Biochemist: The target is an FHA domain-containing protein from Pseudomonadota, with this sequence: MASLSQLVDSVVVTTFEVDKPEVRVGRRADNDIRIDEISVSGHHALIECVANAYLEGTVDYYITDRSSTNGTFVNDLRISDRQRLNSGDRVRIGWNEFRFVDEDESAMEKTAYILD

The starting minibinder is: SRERIRELRERIEILLAILAALRVELKALRREREEARGDSEESERIAREIQTVKNAIRDVLVLIYHNYMELVAEMQ

Structural biologist: All structures here are computer models, and the effects on binding are predicted from them, not measured.

Biochemist: Is the binder candidate Q51N + R58T better, worse or the same as the starting sequence?

Structural biologist: Worse, by prediction. Binder R58 forms salt bridges with target D60, D102 and E105. Threonine hydrogen-bonds to target N86 and E105 but offers that acidic cluster no positive charge. The shorter N51 also loses glutamine's hydrogen bonds to target N75 and D89, so either substitution could contribute.

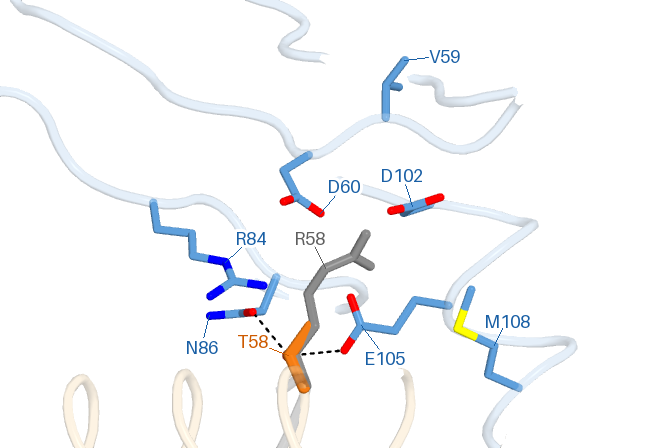
R58T near target D60, D102 and E105, with the old side chain gray, the new one orange and target residues blue. These views use one predicted model apiece and draw its polar contacts as dashes; some don't hold up in repeat predictions, and the text doesn't count them.

Biochemist: Can R23L + V62I be regarded as beneficial for engaging the target?

Structural biologist: No, it is predicted to be detrimental. Position 23 gives up only a glancing contact with target E109, and I62 keeps target M108 while adding N52. However, binder I64 loses its contact with target A112, so the extra bulk at 62 may shift how the second helix sits.

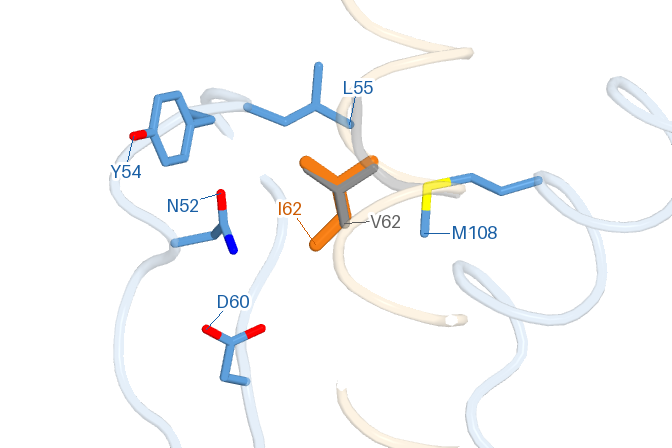
V62I beside target N52, L55 and M108.

Biochemist: Does binding survive I12V + Q51R intact?

Structural biologist: Yes, predicted binding is about the same. Either residue at 12 only grazes target L115. R51 trades the hydrogen bonds to target N75 and D89 for one to Q83, which suggests that this polar patch accepts more than one arrangement. The starting design remains the parent sequence.

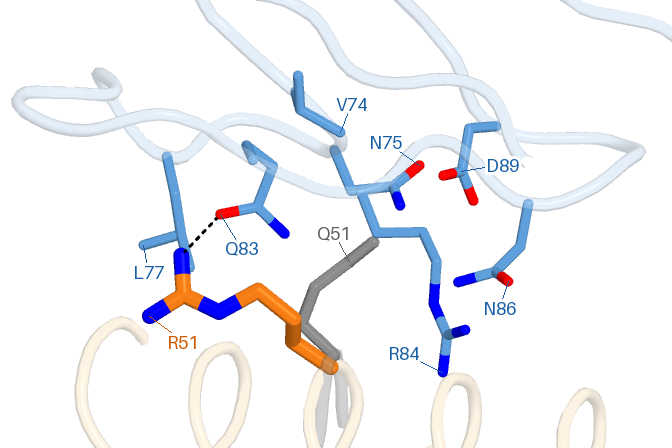
Q51R among target N75, Q83 and D89.

Biochemist: Would R48E + R58A + I64L bind less well than the parent sequence?

Structural biologist: Yes, far less well in the prediction, with no reliable placement on the target. In the parent sequence, R48 rests on target L77, I64 on target A112, and R58 pairs with the acidic cluster. Removing those salt bridges is a plausible cause, though the substitutions cannot be separated.

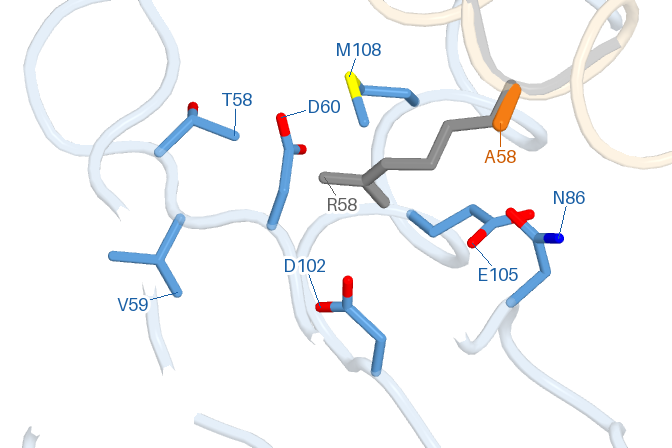
R58A laid onto the parent sequence's pose, near target D60, D102 and E105.

Biochemist: Is binding lost with R33P + N55I + R58I?

Structural biologist: Yes, predicted binding declines sharply, and no trustworthy complex emerges. Isoleucine can reproduce neither the hydrogen bond from binder N55 to target N86 nor the salt bridges of R58. Proline removes the charge that pairs binder R33 with target D76, and may also distort the first helix.

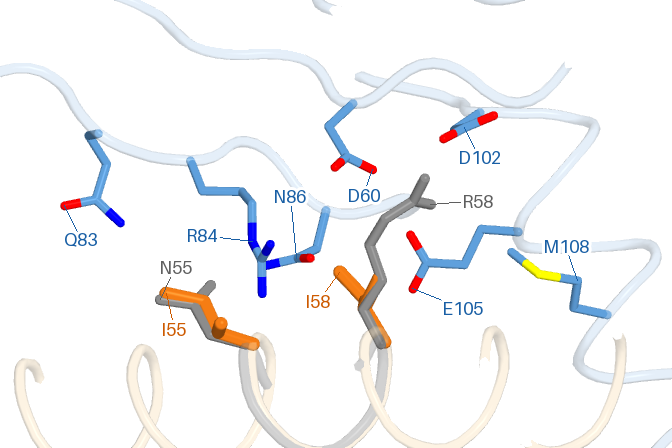
R58I and N55I overlaid on the parent sequence's pose, near target D60, R84, N86 and E105.

Biochemist: Does A56K + H66K give the target a stronger partner?

Structural biologist: Yes, a stronger predicted partner, and it becomes the parent sequence. Binder H66 only brushes target Y54 and L55, whereas K66 lies against L55, probably using the hydrocarbon stretch of its side chain. Position 56 has no lasting target contact before or after, although its new charge could still contribute.

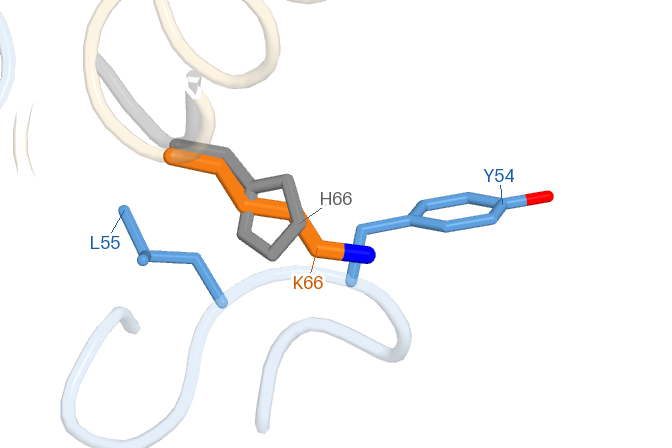
H66K beside target Y54 and L55.

Biochemist: How does R48L + D59E + Y68K compare with this new parent sequence?

Structural biologist: It is predicted to be worse. L48 still meets target L77, but E59 loses aspartate's salt bridge to target R84 despite keeping the charge. K68 replaces tyrosine's packing on target T111 and L115 with hydrogen bonds to the nearby backbone. Binder N55 also loses contacts with target R84 and N86, and new contacts with target Y113 apparently do not compensate.

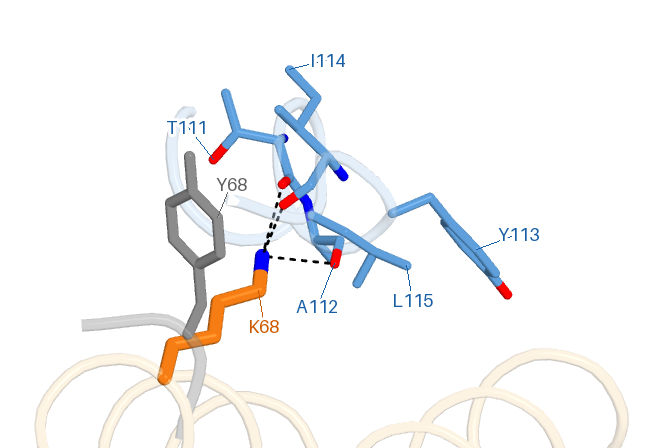
Y68K near target T111, A112, I114 and L115.

Biochemist: Is L61R + Y65A beneficial?

Structural biologist: No, it is strongly detrimental in the models. Binder L61 sits against target M108 and E109, while Y65 covers target L55, M108 and T111. R61 turns to a salt bridge with target E105, A65 retains only M108, and binder K66 loses target L55. An added charge pair seems a poor exchange for that nonpolar packing.

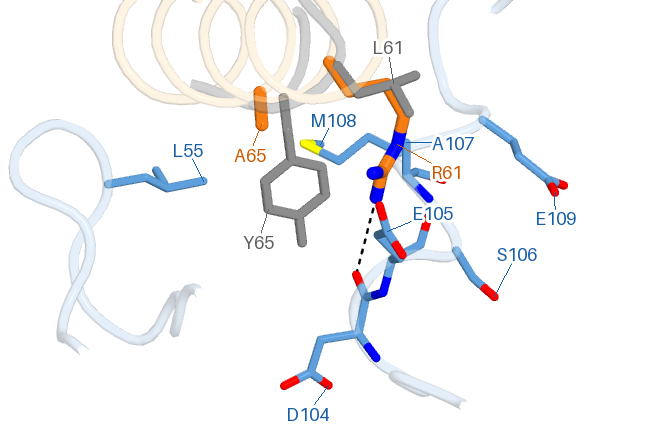
L61R and Y65A near target L55, E105, M108 and E109.

Biochemist: Does binding hold up under L16N + N55A + K66W?

Structural biologist: No, it is predicted to weaken greatly. The polar N16 keeps target D116 but loses leucine's contacts with A112 and L115. A55 cannot make the side-chain hydrogen bond to target N86 and scarcely reaches R84. These losses seem to outweigh any benefit from W66 spreading across target Y54 and L55.

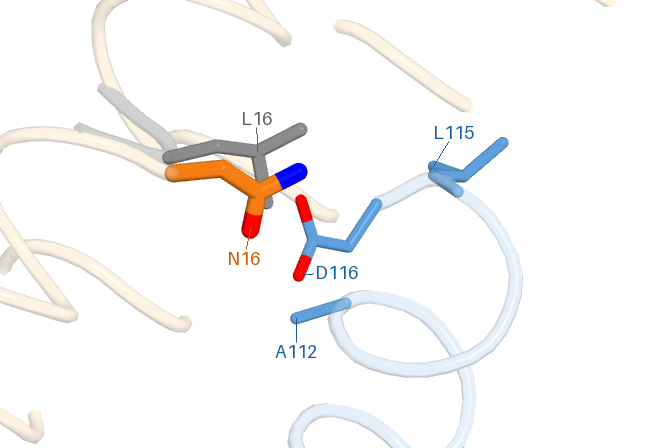
L16N beside target A112, L115 and D116.

Biochemist: Would the Q51R + N55Y candidate bind less well?

Structural biologist: Yes, much less well by prediction, and its position on the target is uncertain. Since Q51R is tolerated alongside I12V, suspicion falls on N55Y. A large aromatic ring may not fit where asparagine nestles against target R84 and hydrogen-bonds to N86.

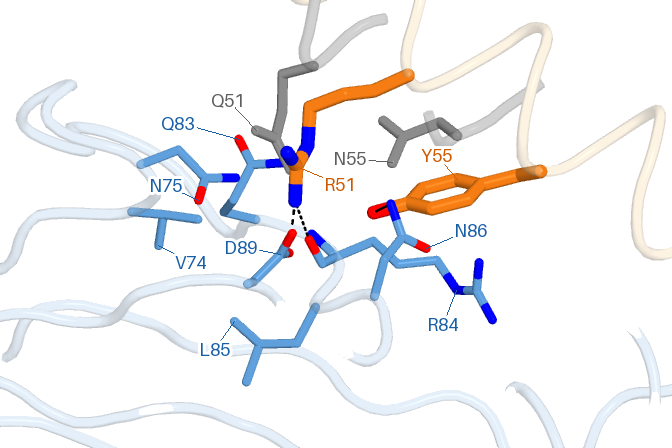
N55Y and Q51R near target N75, R84, N86 and D89.

Biochemist: Is any binding lost with L16M + R58M?

Structural biologist: Yes, modelled binding declines. M16 keeps leucine's contacts with target A112, L115 and D116. M58 lies against target R84 and E105 but forms no salt bridges, suggesting that length cannot replace charge here. A salt bridge that the parent sequence makes between binder R23 and target E109 also disappears.

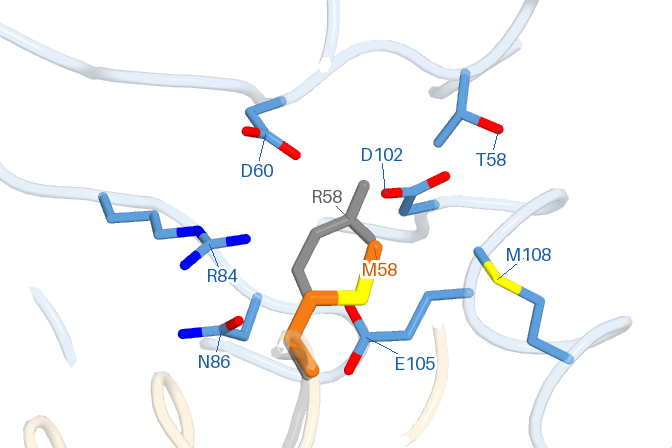
R58M among target D60, R84, D102 and E105.

Biochemist: Does R30E + V62A + K66L make a stronger partner than the parent sequence?

Structural biologist: No, a weaker one is predicted. Position 30 has no stable target contact either way, and L66 still meets target L55. A62 keeps target M108 but loses the contact with L55 that valine makes in this parent sequence, so the smaller side chain may leave the patch underfilled.

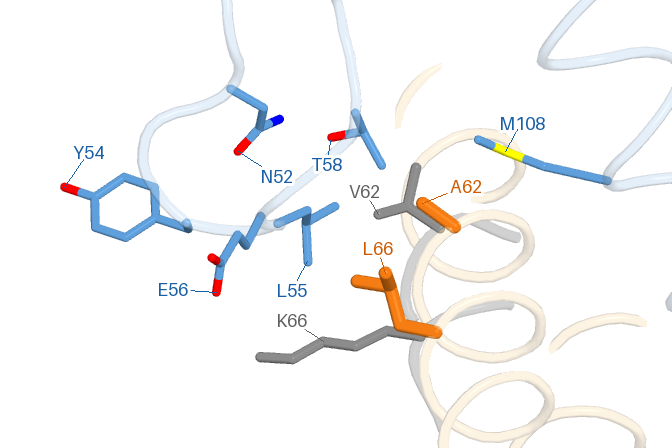
V62A and K66L near target Y54, L55 and M108.

Biochemist: Is K54R + D59E + L61F better, worse or the same?

Structural biologist: Far worse, according to the prediction. R54 preserves the salt bridge to target D89 and adds a hydrogen bond to the backbone of target S87. But E59 again loses target R84, and F61 shifts from target M108 toward A112. Those losses may matter most, although contacts around binder R48 and Q51 change too.

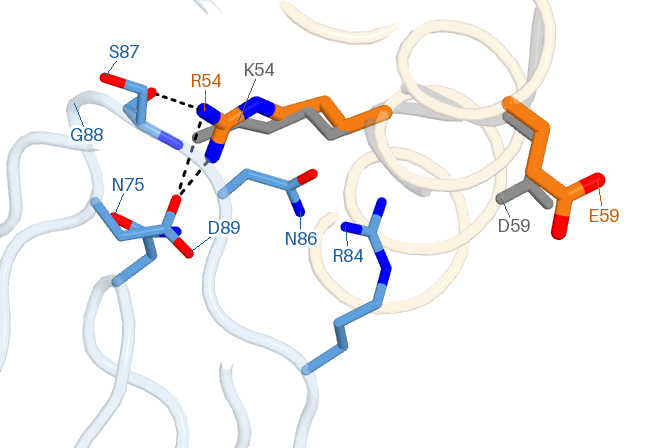
K54R and D59E near target R84, S87 and D89.

Biochemist: Can N55Q + D59N + K66A be counted as beneficial?

Structural biologist: No, the computed effect is detrimental. Q55 stays against target R84 but loses the hydrogen bond to N86. N59 reduces the salt bridge with target R84 to a hydrogen bond, and A66 hardly reaches target L55. Each substitution erodes a contact, so the cost may be shared.

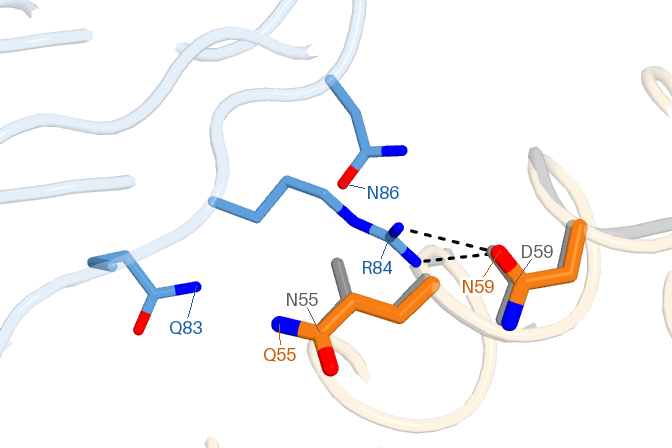
N55Q and D59N beside target Q83, R84 and N86.

Biochemist: Does binding come through R23H + Q51H intact?

Structural biologist: Yes, essentially intact in the models, though the parent sequence stays. H23 gives up the salt bridge to target E109, and H51 leans on target Q83 instead of hydrogen-bonding to N75 and D89. Those polar contacts therefore look dispensable.

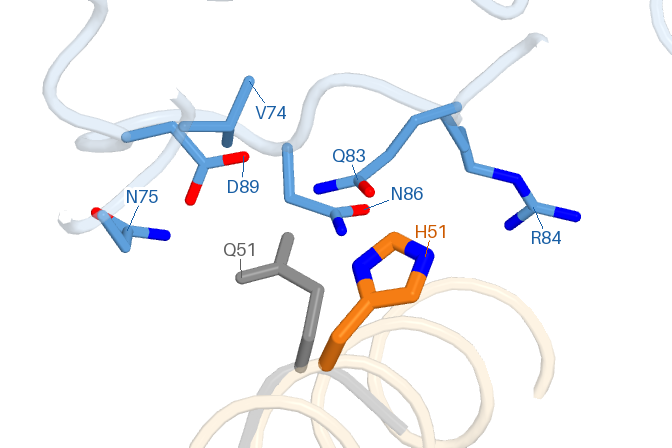
Q51H among target N75, Q83 and D89.

Biochemist: Would E13A + A36V + N55D bind less well than the parent sequence?

Structural biologist: No, it is expected to bind about as well, and is not carried forward. Positions 13 and 36 make no persistent target contact in either form. D55 retains both the packing on target R84 and the hydrogen bond to N86, probably because aspartate closely matches asparagine in size and shape.

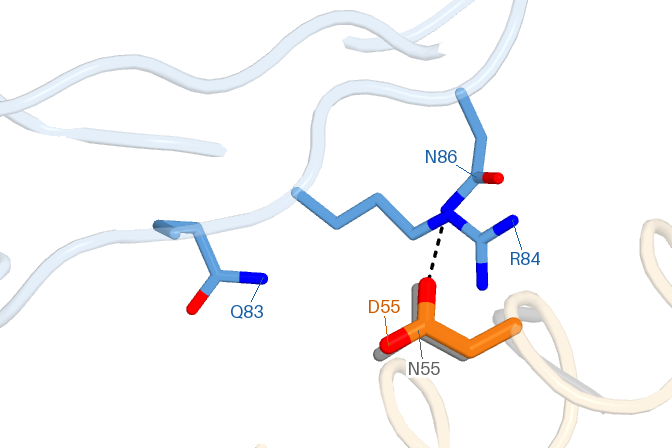
N55D beside target Q83, R84 and N86.

Biochemist: Does L16I + D59T + Y65F cost any binding?

Structural biologist: Yes, predicted binding declines. I16 loses target A112, and T59 exchanges the salt bridge with target R84 for contact with Y54. F65 keeps tyrosine's contacts with target L55, M108 and T111, so the contacts point more toward the other two substitutions.

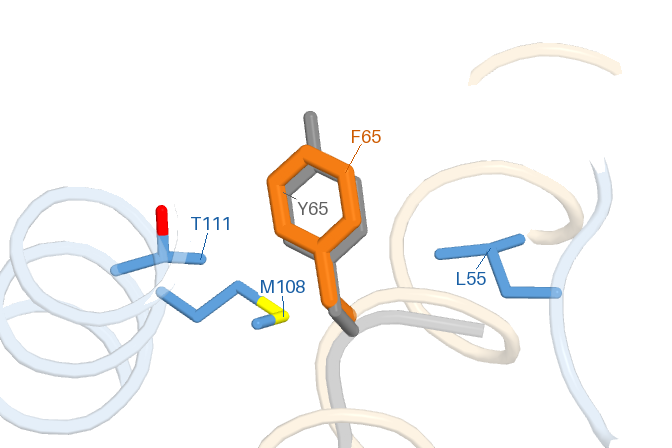
Y65F against target L55, M108 and T111.

Biochemist: Does the target get a stronger partner in N55I + Y65M?

Structural biologist: No, a far weaker one by prediction, without a dependable bound structure. Isoleucine removes the polar group that binder N55 offers target N86, and methionine removes the ring covering target L55, M108 and T111. Either could be responsible.

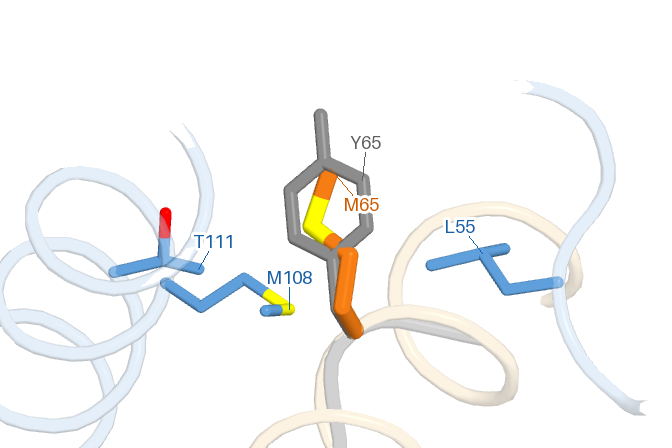
Y65M placed on the parent sequence's pose, near target L55, M108 and T111.

Biochemist: Is A47G + Y68H + M69L better, worse or the same as the parent sequence?

Structural biologist: Better in the prediction, so all three substitutions are kept. G47 largely gives up alanine's contact with target L77. H68 packs against target T111 and L115 as tyrosine does, and L69 just grazes target L55, whereas methionine has no steady partner. These small contact changes do not explain the gain.

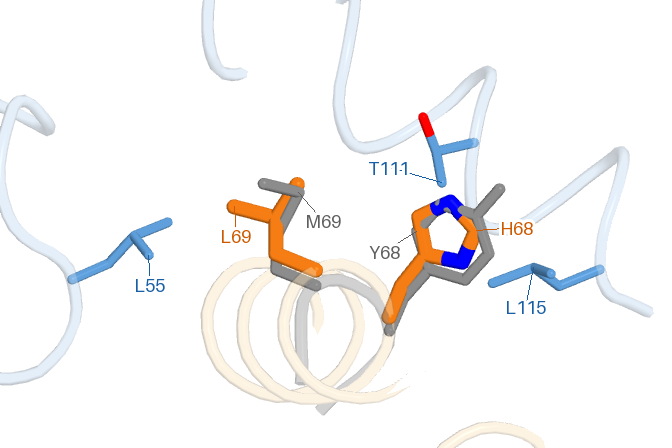
Y68H and M69L near target L55, T111 and L115.

Biochemist: Which design is best overall?

Structural biologist: The one carrying A47G + A56K + H66K + Y68H + M69L. It has a confidently modelled interface and is predicted to bind far better than the starting design. Its sequence is: SRERIRELRERIEILLAILAALRVELKALRREREEARGDSEESERIGREIQTVKNKIRDVLVLIYKNHLELVAEMQ

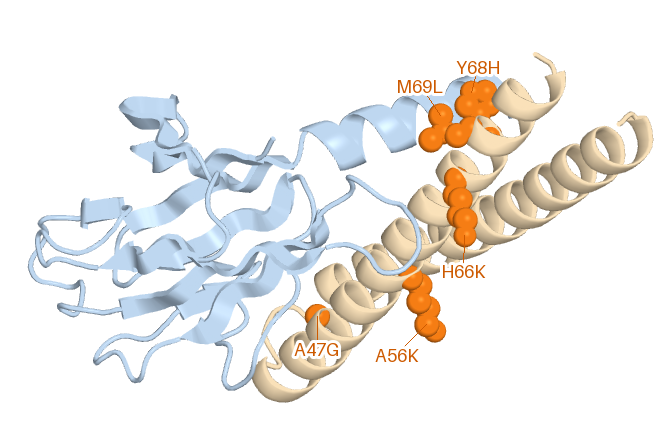
The whole final complex, with the target pale blue, the binder pale orange and side chains that differ from the start as orange spheres.

Biochemist: What does this target want from a binder?

Structural biologist: The predictions favor a second helix that presents a precise polar patch followed by a nonpolar one. In the polar patch, they favor arginine at binder position 58 for target D60, D102 and E105, aspartate at 59 for target R84, and asparagine or aspartate at 55 for target R84 and N86. Binder K54 pairs with target D89, while positions 23 and 51 are more forgiving.

For packing, they favor binder L61, V62 and an aromatic ring at 65 around target M108 and L55, with binder I64 and first-helix L16 against target A112. The best design also has lysine at 66 against target L55 and histidine at 68 against target T111 and L115.

Biochemist: And what should a binder avoid?

Structural biologist: Every candidate combines substitutions, so rules for single positions are inferences. Still, the predictions go against removing the charge at 58, replacing aspartate at 59 even with glutamate, putting a nonpolar or larger residue at 55, reshaping 16, 61 or 62, and losing the ring at 65. They favor keeping that core intact and making changes around its edges.